# Reading a minibinder interface on a PTS sugar transporter subunit

The starting design is a 64-residue minibinder that rests two helices against its target, PTS sugar transporter subunit IIA from a Spirochaetaceae bacterium.

Target sequence: MLKEALSQDLVTVGLSVRNKQEVIDALLDMLCSTGKVKDRRQALQDILANEQRMSTGLEQGIAIPHAKTDAVDEMIACVAVSDRKIDFESIDHKPAHIFIMTLSPKGQTGPHMKFLAEVSRLLKDKKAREKVVAARDSAELFELLTG

Starting binder sequence: GVKDELRLVRGIKKGLKAAIKELKKYPDDELARSGIVFDKFYLRVADDTEEDYEKELRRQKAAQ

Predicted complex (target, then binder):
Amino acid sequence: MLKEALSQDLVTVGLSVRNKQEVIDALLDMLCSTGKVKDRRQALQDILANEQRMSTGLEQGIAIPHAKTDAVDEMIACVAVSDRKIDFESIDHKPAHIFIMTLSPKGQTGPHMKFLAEVSRLLKDKKAREKVVAARDSAELFELLTG
Amino acid sequence: GVKDELRLVRGIKKGLKAAIKELKKYPDDELARSGIVFDKFYLRVADDTEEDYEKELRRQKAAQ
């Protein structure tokens, strides 16, 4: 499931970002590199609108900025681990360092919810989160996410 | 269609609510607490998705 949605190019470690806006911009740039984002401005607008409705910063150092958007024709996702903890306005007021961004076309509930369920299966385990944070490079992180 | 997607997301919400209720039976279990964190987030995603589909269905009805 994650293997179908991710490639090594959509997984990175040591993301050099300083704040929430830079995280969102960096993740969106990763997705744009696929050529599958038809309108970056529309995608960004949809992500920010969703974030304004409710923070996507979860507990446990994870944030999942996401949007349903006409800017894509299929669900796409990326994963990044930052080199520092970022204030993502999480409910528990704790910073995040594991980031997953998803963009989904409107009207495609199944693929998006399936992807999120696989993220949960992996990341609800504390030891798995620790390995993800400790990954040395994109290849190791990709193997941890898809292995 | 929108009606089929609305049915799907409502089913997902029902499952998430049941999962959260079950996990709350184990308040000292770290894995259960972590599962609640994710399931609550996914319930929010499903709620937003349901609202969007309900708005779209109203829009389709008004256009008839």
């Amino acid at each position: 499931m994650l293997k179908e949605a991710l490639s090594q190019d959509l997984v990175t470690v040591g993301l050099s970002v300083r704040n929430k806006q830079e995280v969102i911009d960096a993740l969106l740039d990763m997705l744009c590199s696929t050529g599958k984002v038809k309108d970056r401005r529309q995608a960004l607008q949809d992500i920010l609108a969703n974030e304004q409705r409710m923070s996507t910063g979860l507990e446990q150092g994870i944030a999942i900025p996401h949007a349903k958007t006409d800017a894509v024709d299929e669900m796409i996702a990326c994963v990044a681990v930052s080199d520092r903890k970022i204030d993502f306005e999480s409910i528990d007021h704790k910073p995040a360092h594991i980031f997953i961004m998803t963009l989904s076309p409107k009207g495609q509930t199944g693929p998006h919810m399936k992807f999120l369920a696989e993220v949960s299966r992996l990341l609800k385990d504390k030891k798995a989160r620790e390995k993800v944070v400790a990954a040395r490079d994109s290849a190791e992180l990709f193997e941890l996410l898809t292995g | 269609g929108v009606k089929d997607e609305l049915r799907l997301v409502r089913g997902i919400k029902k499952g998430l609510k049941a999962a959260i209720k079950e996990l709350k039976k184990y308040p000292d279990d770290e894995l259960a607490r972590s599962g609640i964190v994710f399931d609550k987030f996914y319930l929010r995603v499903a709620d937003d998705t349901e609202e969007d589909y309900e708005k779209e269905l109203r829009r389709q009805k008004a256009a008839q």

Binder helix 1 touches target T109 and M113. Helix 2 makes a longer contact, running from target K124 past L58 and L116 to G107. All structures and binding effects described here come from computation, not from experiment.

Each mutant is built from and compared with the working design, the best one so far. Substitutions are always in the binder.

## 1. E5L/E30D/V45A

Q: E5 hydrogen-bonds to target T109, E30 grazes target Q60 and R129, and V45 rests against target L116. What does E5L/E30D/V45A do?

A: It is predicted to be severely damaging, and no reliable binding position emerges. Leucine's side chain cannot hydrogen-bond and alanine covers less nonpolar surface than valine, so either may contribute.

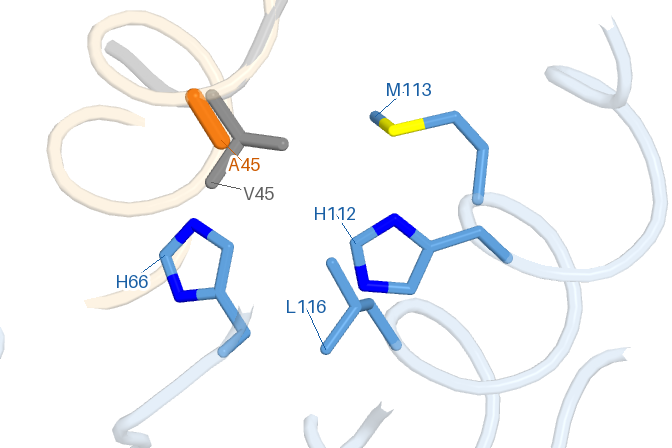
V45A on the earlier pose near target H66, H112, M113 and L116, with the old side chain gray, the new one orange and target residues blue. Throughout, dashed lines are the polar contacts of just the one model drawn; a bond that most other predictions lack is treated as absent in the text.

## 2. S34D/F41L

Q: S34 hydrogen-bonds to target Q60 and the K124 backbone, while F41 lies against target T56, L58, I64 and H66. How does S34D/F41L fare?

A: The result is a large predicted loss, with the binder's placement uncertain. Aspartate lacks serine's hydrogen-bond donor, and leucine may underfill the space the ring occupies.

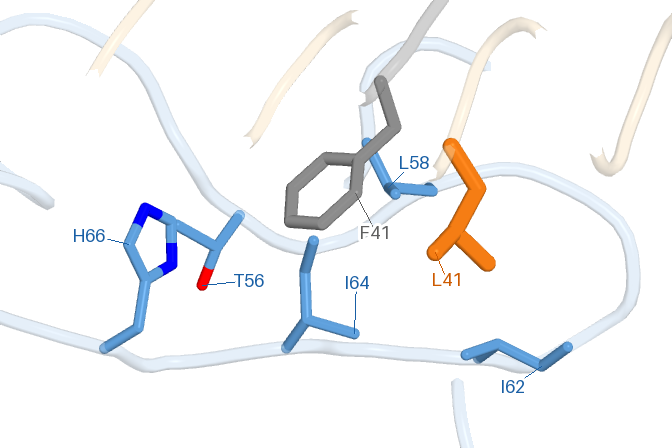
F41L beside target T56, L58, I62, I64 and H66.

## 3. S34T/F38P/D52N

Q: S34 bonds to target Q60 and K124, F38 nestles among target L58, I62, S120, L123 and K124, and D52 has no lasting contact. What follows from S34T/F38P/D52N?

A: A large predicted loss follows, without a dependable model of the complex. Proline is the likeliest culprit, since it both removes a large ring and interrupts the helix's backbone hydrogen bonding.

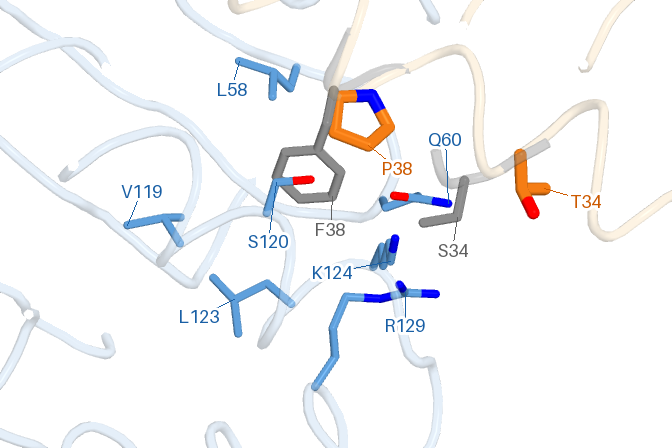
F38P and S34T on the earlier pose, near target L58, Q60, S120, L123 and K124.

## 4. V9A/Y42G

Q: V9 touches target T109, and Y42 lies against target L116 and S120, hydrogen-bonding to the backbone there. What about V9A/Y42G?

A: The pair is predicted to be strongly damaging, leaving the binding position unresolved. Both substitutions remove contact surface, and glycine may also loosen helix 2.

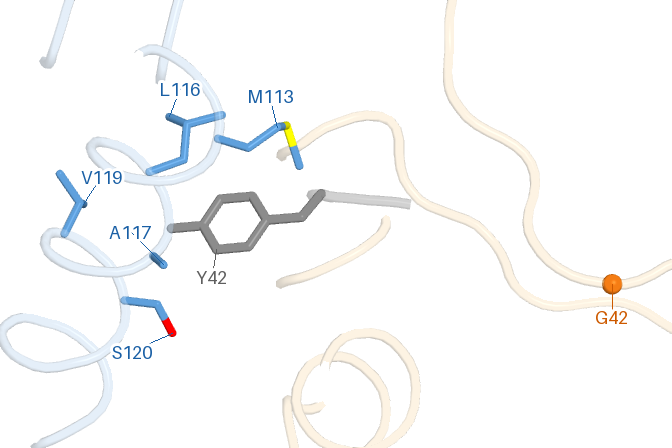
Y42G on the earlier pose, near target M113, L116, A117 and S120.

## 5. L8F/Y42H/D48F

Q: L8 meets target T109, Y42 covers target L116 and S120, and D48 only brushes target N50 and R53. What happens with L8F/Y42H/D48F?

A: Again there is a large predicted loss and no trustworthy placement. Polar histidine may suit target L116 poorly, but the added phenylalanines could equally be responsible.

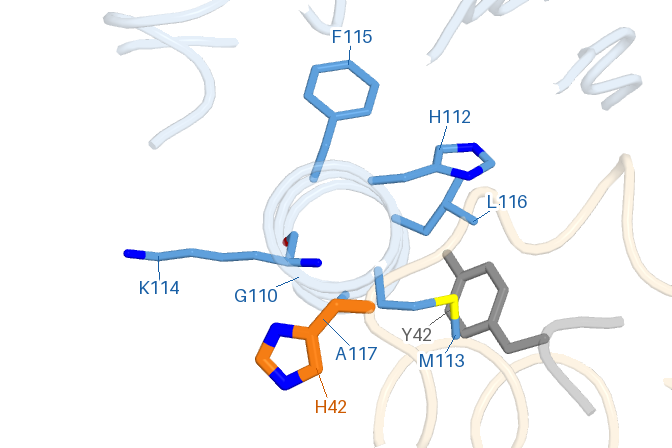
Y42H on the earlier pose, near target M113, L116 and A117.

## 6. L8M/Y42F/D48M

Q: The same residues, L8 by target T109, Y42 by target L116 and D48 near target R53, now become L8M/Y42F/D48M. How does this compare?

A: It is predicted to be damaging. F42 touches target L116, A117 and S120 without tyrosine's hydrogen bonds, M8 moves to target M113 and K114, and M48 finds no steady partner. V9 and I12 lose their contacts, so a displaced helix 1 may be part of the cost.

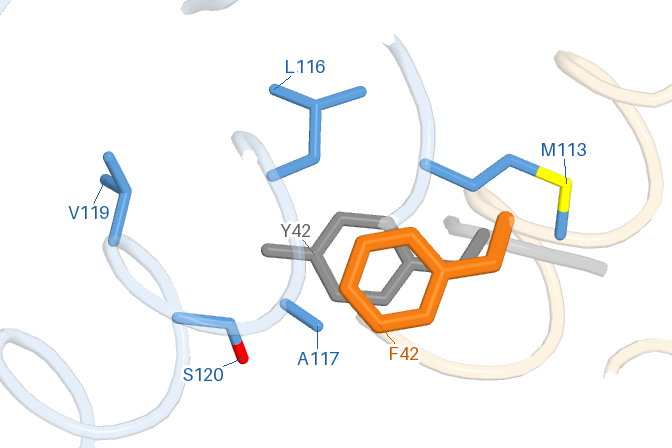
Y42F beside target M113, L116, A117 and S120.

## 7. Y42M/Y53W

Q: Y42 sits against target L116 and S120, while Y53 touches target G107 and hydrogen-bonds to T109. What does Y42M/Y53W bring?

A: It brings a large predicted gain and becomes the working design. M42 lies on target L116 and A117, and W53 keeps tyrosine's contacts while adding target Q108. Binder F41, V45 and T49 gain contacts with target L116, M113 and T109, respectively. Flexible methionine may let helix 2 settle closer, though tryptophan could share the credit.

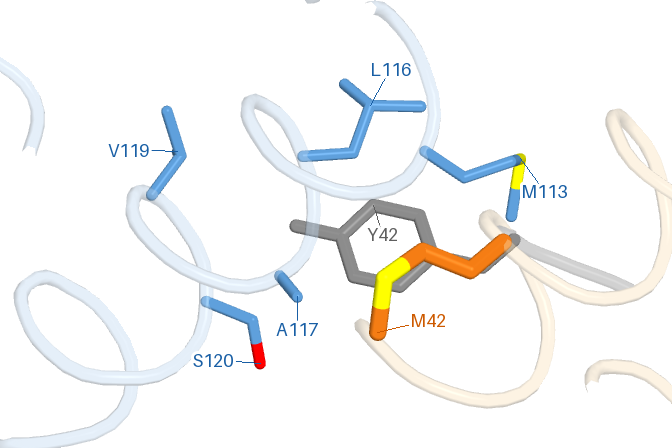
Y42M beside target M113, L116, A117 and S120.

## 8. T49D

Q: T49 hydrogen-bonds to target K68 and leans on target T109. What is the effect of T49D?

A: It is predicted to be advantageous and is carried forward. D49 forms a salt bridge with target K68 and hydrogen-bonds to target T109 and H112. A carboxylate appears to suit this cluster of donors, outweighing a hydrogen bond lost between binder E5 and target T109.

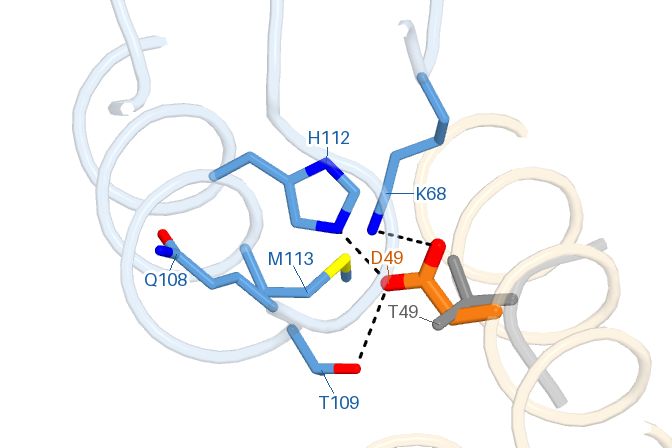
T49D among target K68, Q108, T109, H112 and M113.

## 9. D28N/D48F

Q: D28, in a binder loop, has no steady target contact, and D48 skims target N50 and R53. How does D28N/D48F do?

A: The outcome is a large predicted loss. Neither new side chain engages the target, yet binder L8 and V9 leave target T109, and I12 leaves target M113. The cost may be indirect, through the seating of helix 1.

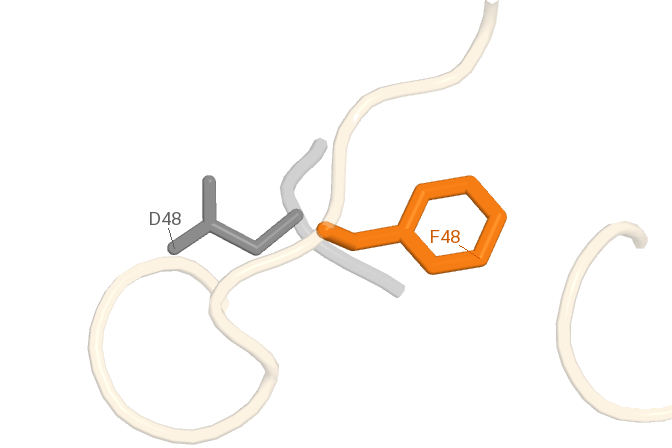
D48F with the old binder laid onto the new pose, and no target residue close enough to draw.

## 10. D48F

Q: D48 is only in glancing contact with target N50 and R53. What does D48F do alone?

A: It is predicted to be strongly damaging, so D28N is not needed for the previous loss. F48 finds no partner and helix 1 loses the same contacts. Trading a charge near target R53 for an unpartnered ring may be costly, though the contacts do not explain the distant changes.

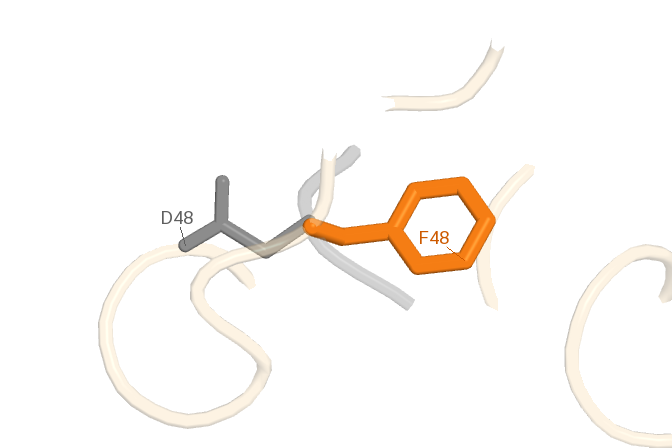
D48F, old binder overlaid on the new pose, with no target residue within drawing range.

## 11. L31E/D48F

Q: L31 rests against target K124, and D48 lies near target N50 and R53. What comes of L31E/D48F?

A: A large predicted loss comes with a shifted pose. E31 makes no lasting salt bridge with target K124, and F48 remains unengaged. Because D48F suffices for a large loss, this says little about L31E.

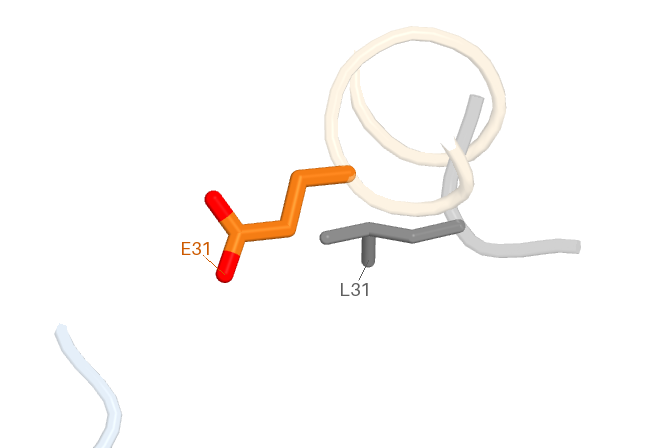
L31E, old binder overlaid on the new pose, with no target residue near enough to show.

## 12. D48Y

Q: D48 still just brushes target N50 and R53. How does D48Y fare?

A: It is predicted to be tolerated, with no clear gain, so the working design keeps D48. Y48 lies against target R53 and M54 and hydrogen-bonds to the R53 backbone, while binder R44 loses its contacts with target M54 and S55. The hydroxyl may anchor the ring in a way phenylalanine cannot.

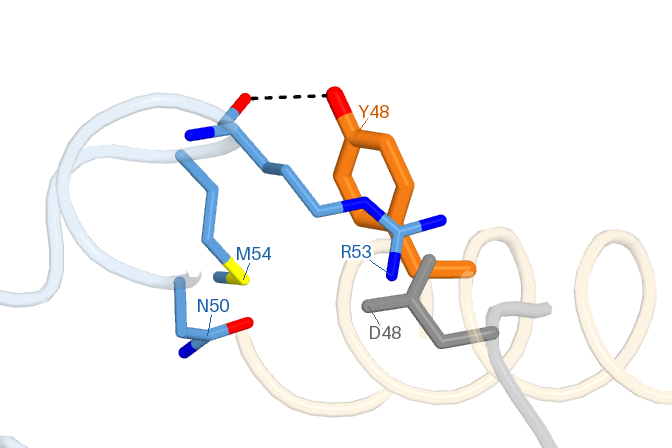
D48Y beside target N50, R53 and M54.

## 13. F38V/D49S

Q: F38 contacts target L58, I62, S120, L123 and K124, while D49 pairs with target K68 and bonds to T109 and H112. What does F38V/D49S do?

A: This mutant is predicted to be severely damaging. V38 reaches only target S120 and K124, and S49 keeps just a hydrogen bond to target K68. Both the vacated hydrophobic pocket and the thinner polar network probably matter.

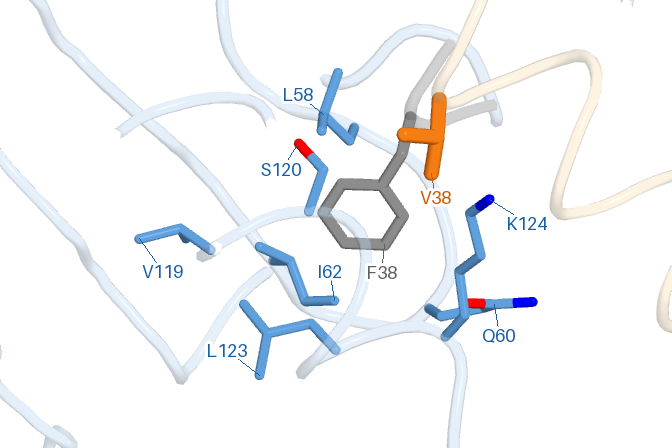
F38V near target L58, I62, S120, L123 and K124.

## 14. F38N/F41S

Q: F38 and F41 both touch target L58, with F38 also reaching target I62 and L123, and F41 target I64, H66 and L116. What about F38N/F41S?

A: The predicted loss is large, and the binder cannot be placed reliably. Smaller, polar side chains probably leave this hydrophobic patch poorly covered.

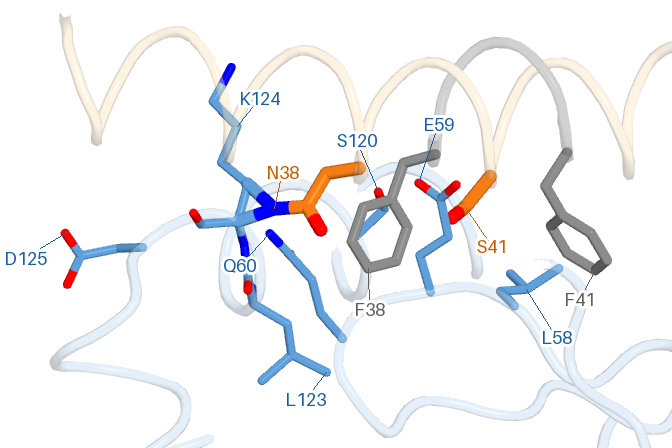
F38N and F41S near target L58, E59, Q60, L123 and K124.

## 15. E5Q/D49H/W53Y

Q: E5 now only grazes target T109, D49 bonds to target K68, T109 and H112, and W53 contacts target G107 and T109. What results from E5Q/D49H/W53Y?

A: The result is a predicted gain, and this becomes the working design. Q5 touches target G107 and bonds to the T109 backbone. H49 retains the hydrogen bonds to target T109 and H112, while binder D48 takes over the salt bridge to target K68. The restored Y53 bonds to the target backbone from G107 to T109. This richer network may explain the gain, though no substitution is isolated.

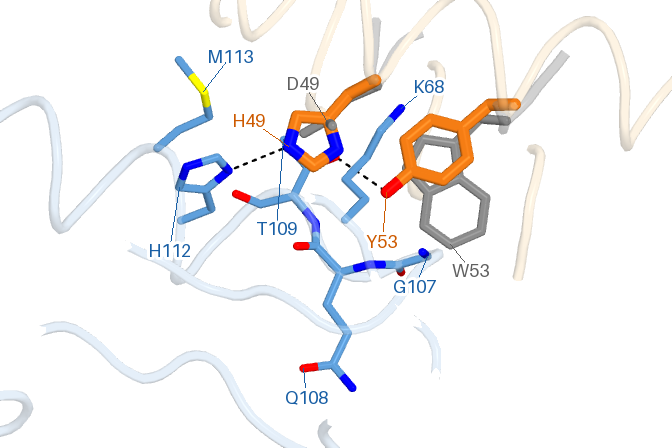
D49H and W53Y beside target K68, G107, Q108, T109 and H112.

## 16. Q5T/M42Y

Q: Q5 engages target G107 and T109, and M42 covers target M113, L116 and A117. How does Q5T/M42Y compare?

A: It is predicted to be strongly damaging. T5 scarcely reaches target T109, and Y42 bonds to the target M113 backbone but loses L116. Binder V9, V37 and V45 also lose contacts. Threonine may be too short, tyrosine too bulky, or both.

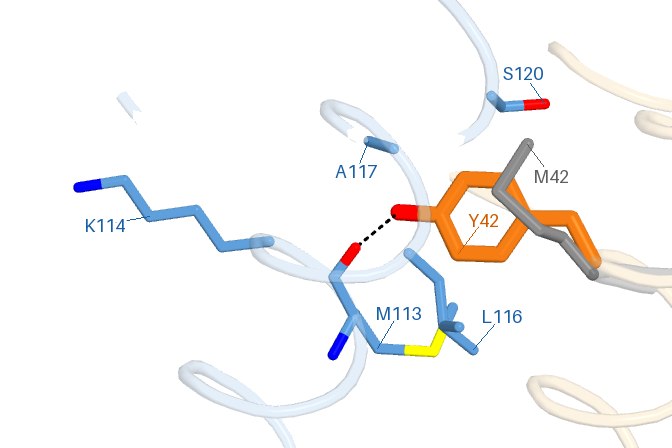
M42Y near target M113, L116, A117 and S120.

## 17. F41H

Q: F41 lies against target L58, I64, H66 and L116. What does F41H change?

A: It gives a predicted loss. H41 retains only the contact with target L58. A smaller, more polar ring appears to fit this largely nonpolar surface less well.

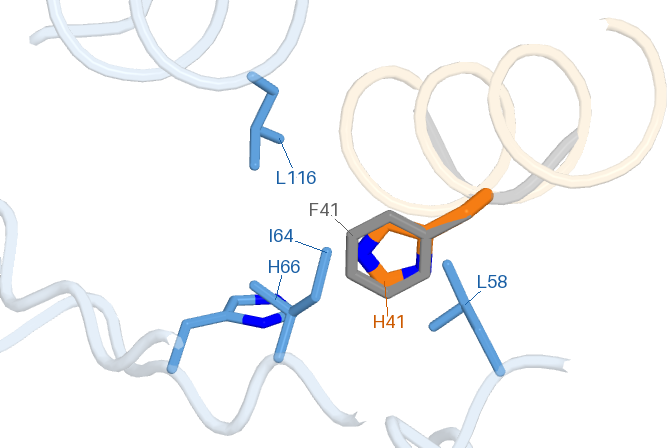
F41H beside target L58, I64, H66 and L116.

## 18. M42V

Q: M42 spans target M113, L116 and A117. What is the effect of M42V?

A: It is predicted to be damaging. V42 touches only target L116, and binder D48 loses a salt bridge to target R53. Valine is probably too short to cover the patch.

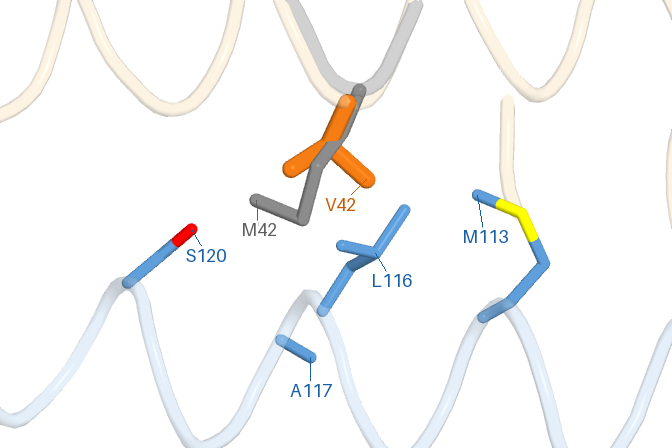
M42V beside target M113, L116, A117 and S120.

## 19. M42L

Q: With M42 again lying across target M113, L116 and A117, how does M42L fare?

A: Leucine is predicted to be tolerated, and the working design keeps methionine. L42 preserves those contacts, although binder D48 loses its salt bridges and V37 leaves target L58. Nonpolar reach seems to matter more here than methionine's sulfur.

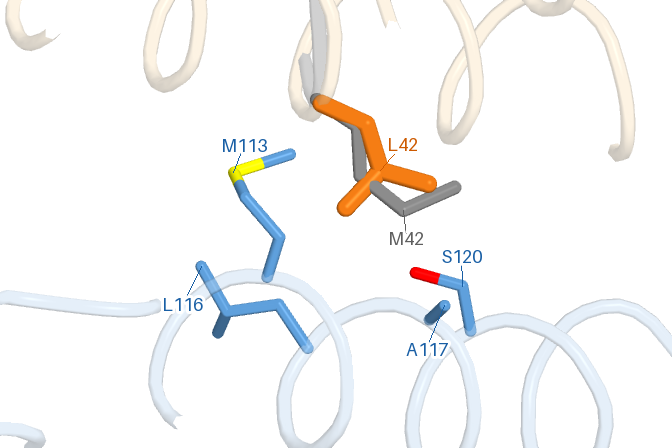
M42L beside target M113, L116, A117 and S120.

## What this target wants

The best design overall is mutant 15, which differs from the start by E5Q/Y42M/T49H. It represents a large predicted gain, and its interface is modelled with confidence.

Final binder sequence: GVKDQLRLVRGIKKGLKAAIKELKKYPDDELARSGIVFDKFMLRVADDHEEDYEKELRRQKAAQ

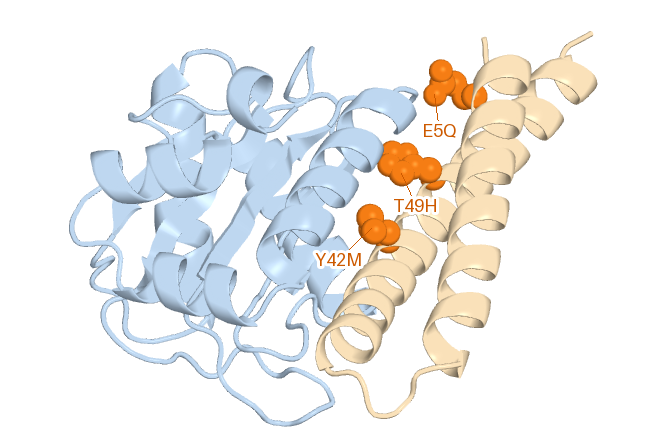
The whole final complex, target pale blue and binder pale orange, with side chains that differ from the start as orange spheres.

The predictions favor a hydrophobic middle on binder helix 2. Phenylalanines at 38 and 41 cover the patch around target L58, I62, I64 and L123, although position 38 is never changed alone. Position 42 does best with methionine or leucine across target M113, L116 and A117, with V45 alongside.

Polar contacts flank this middle. At one end, binder S34 bonds to target Q60, K124 and R129, and E30 pairs with target R129. At the other, the models favor aspartate or histidine at 49 to bond with target T109 and H112, and a nearby acid to meet target K68. Binder Y53 and Q5 supply hydrogen bonds to the target backbone around T109.

The predictions argue against smaller or polar replacements for the two phenylalanines, valine at 42, proline or glycine within helix 2, and phenylalanine at 48, where aspartate or tyrosine fits.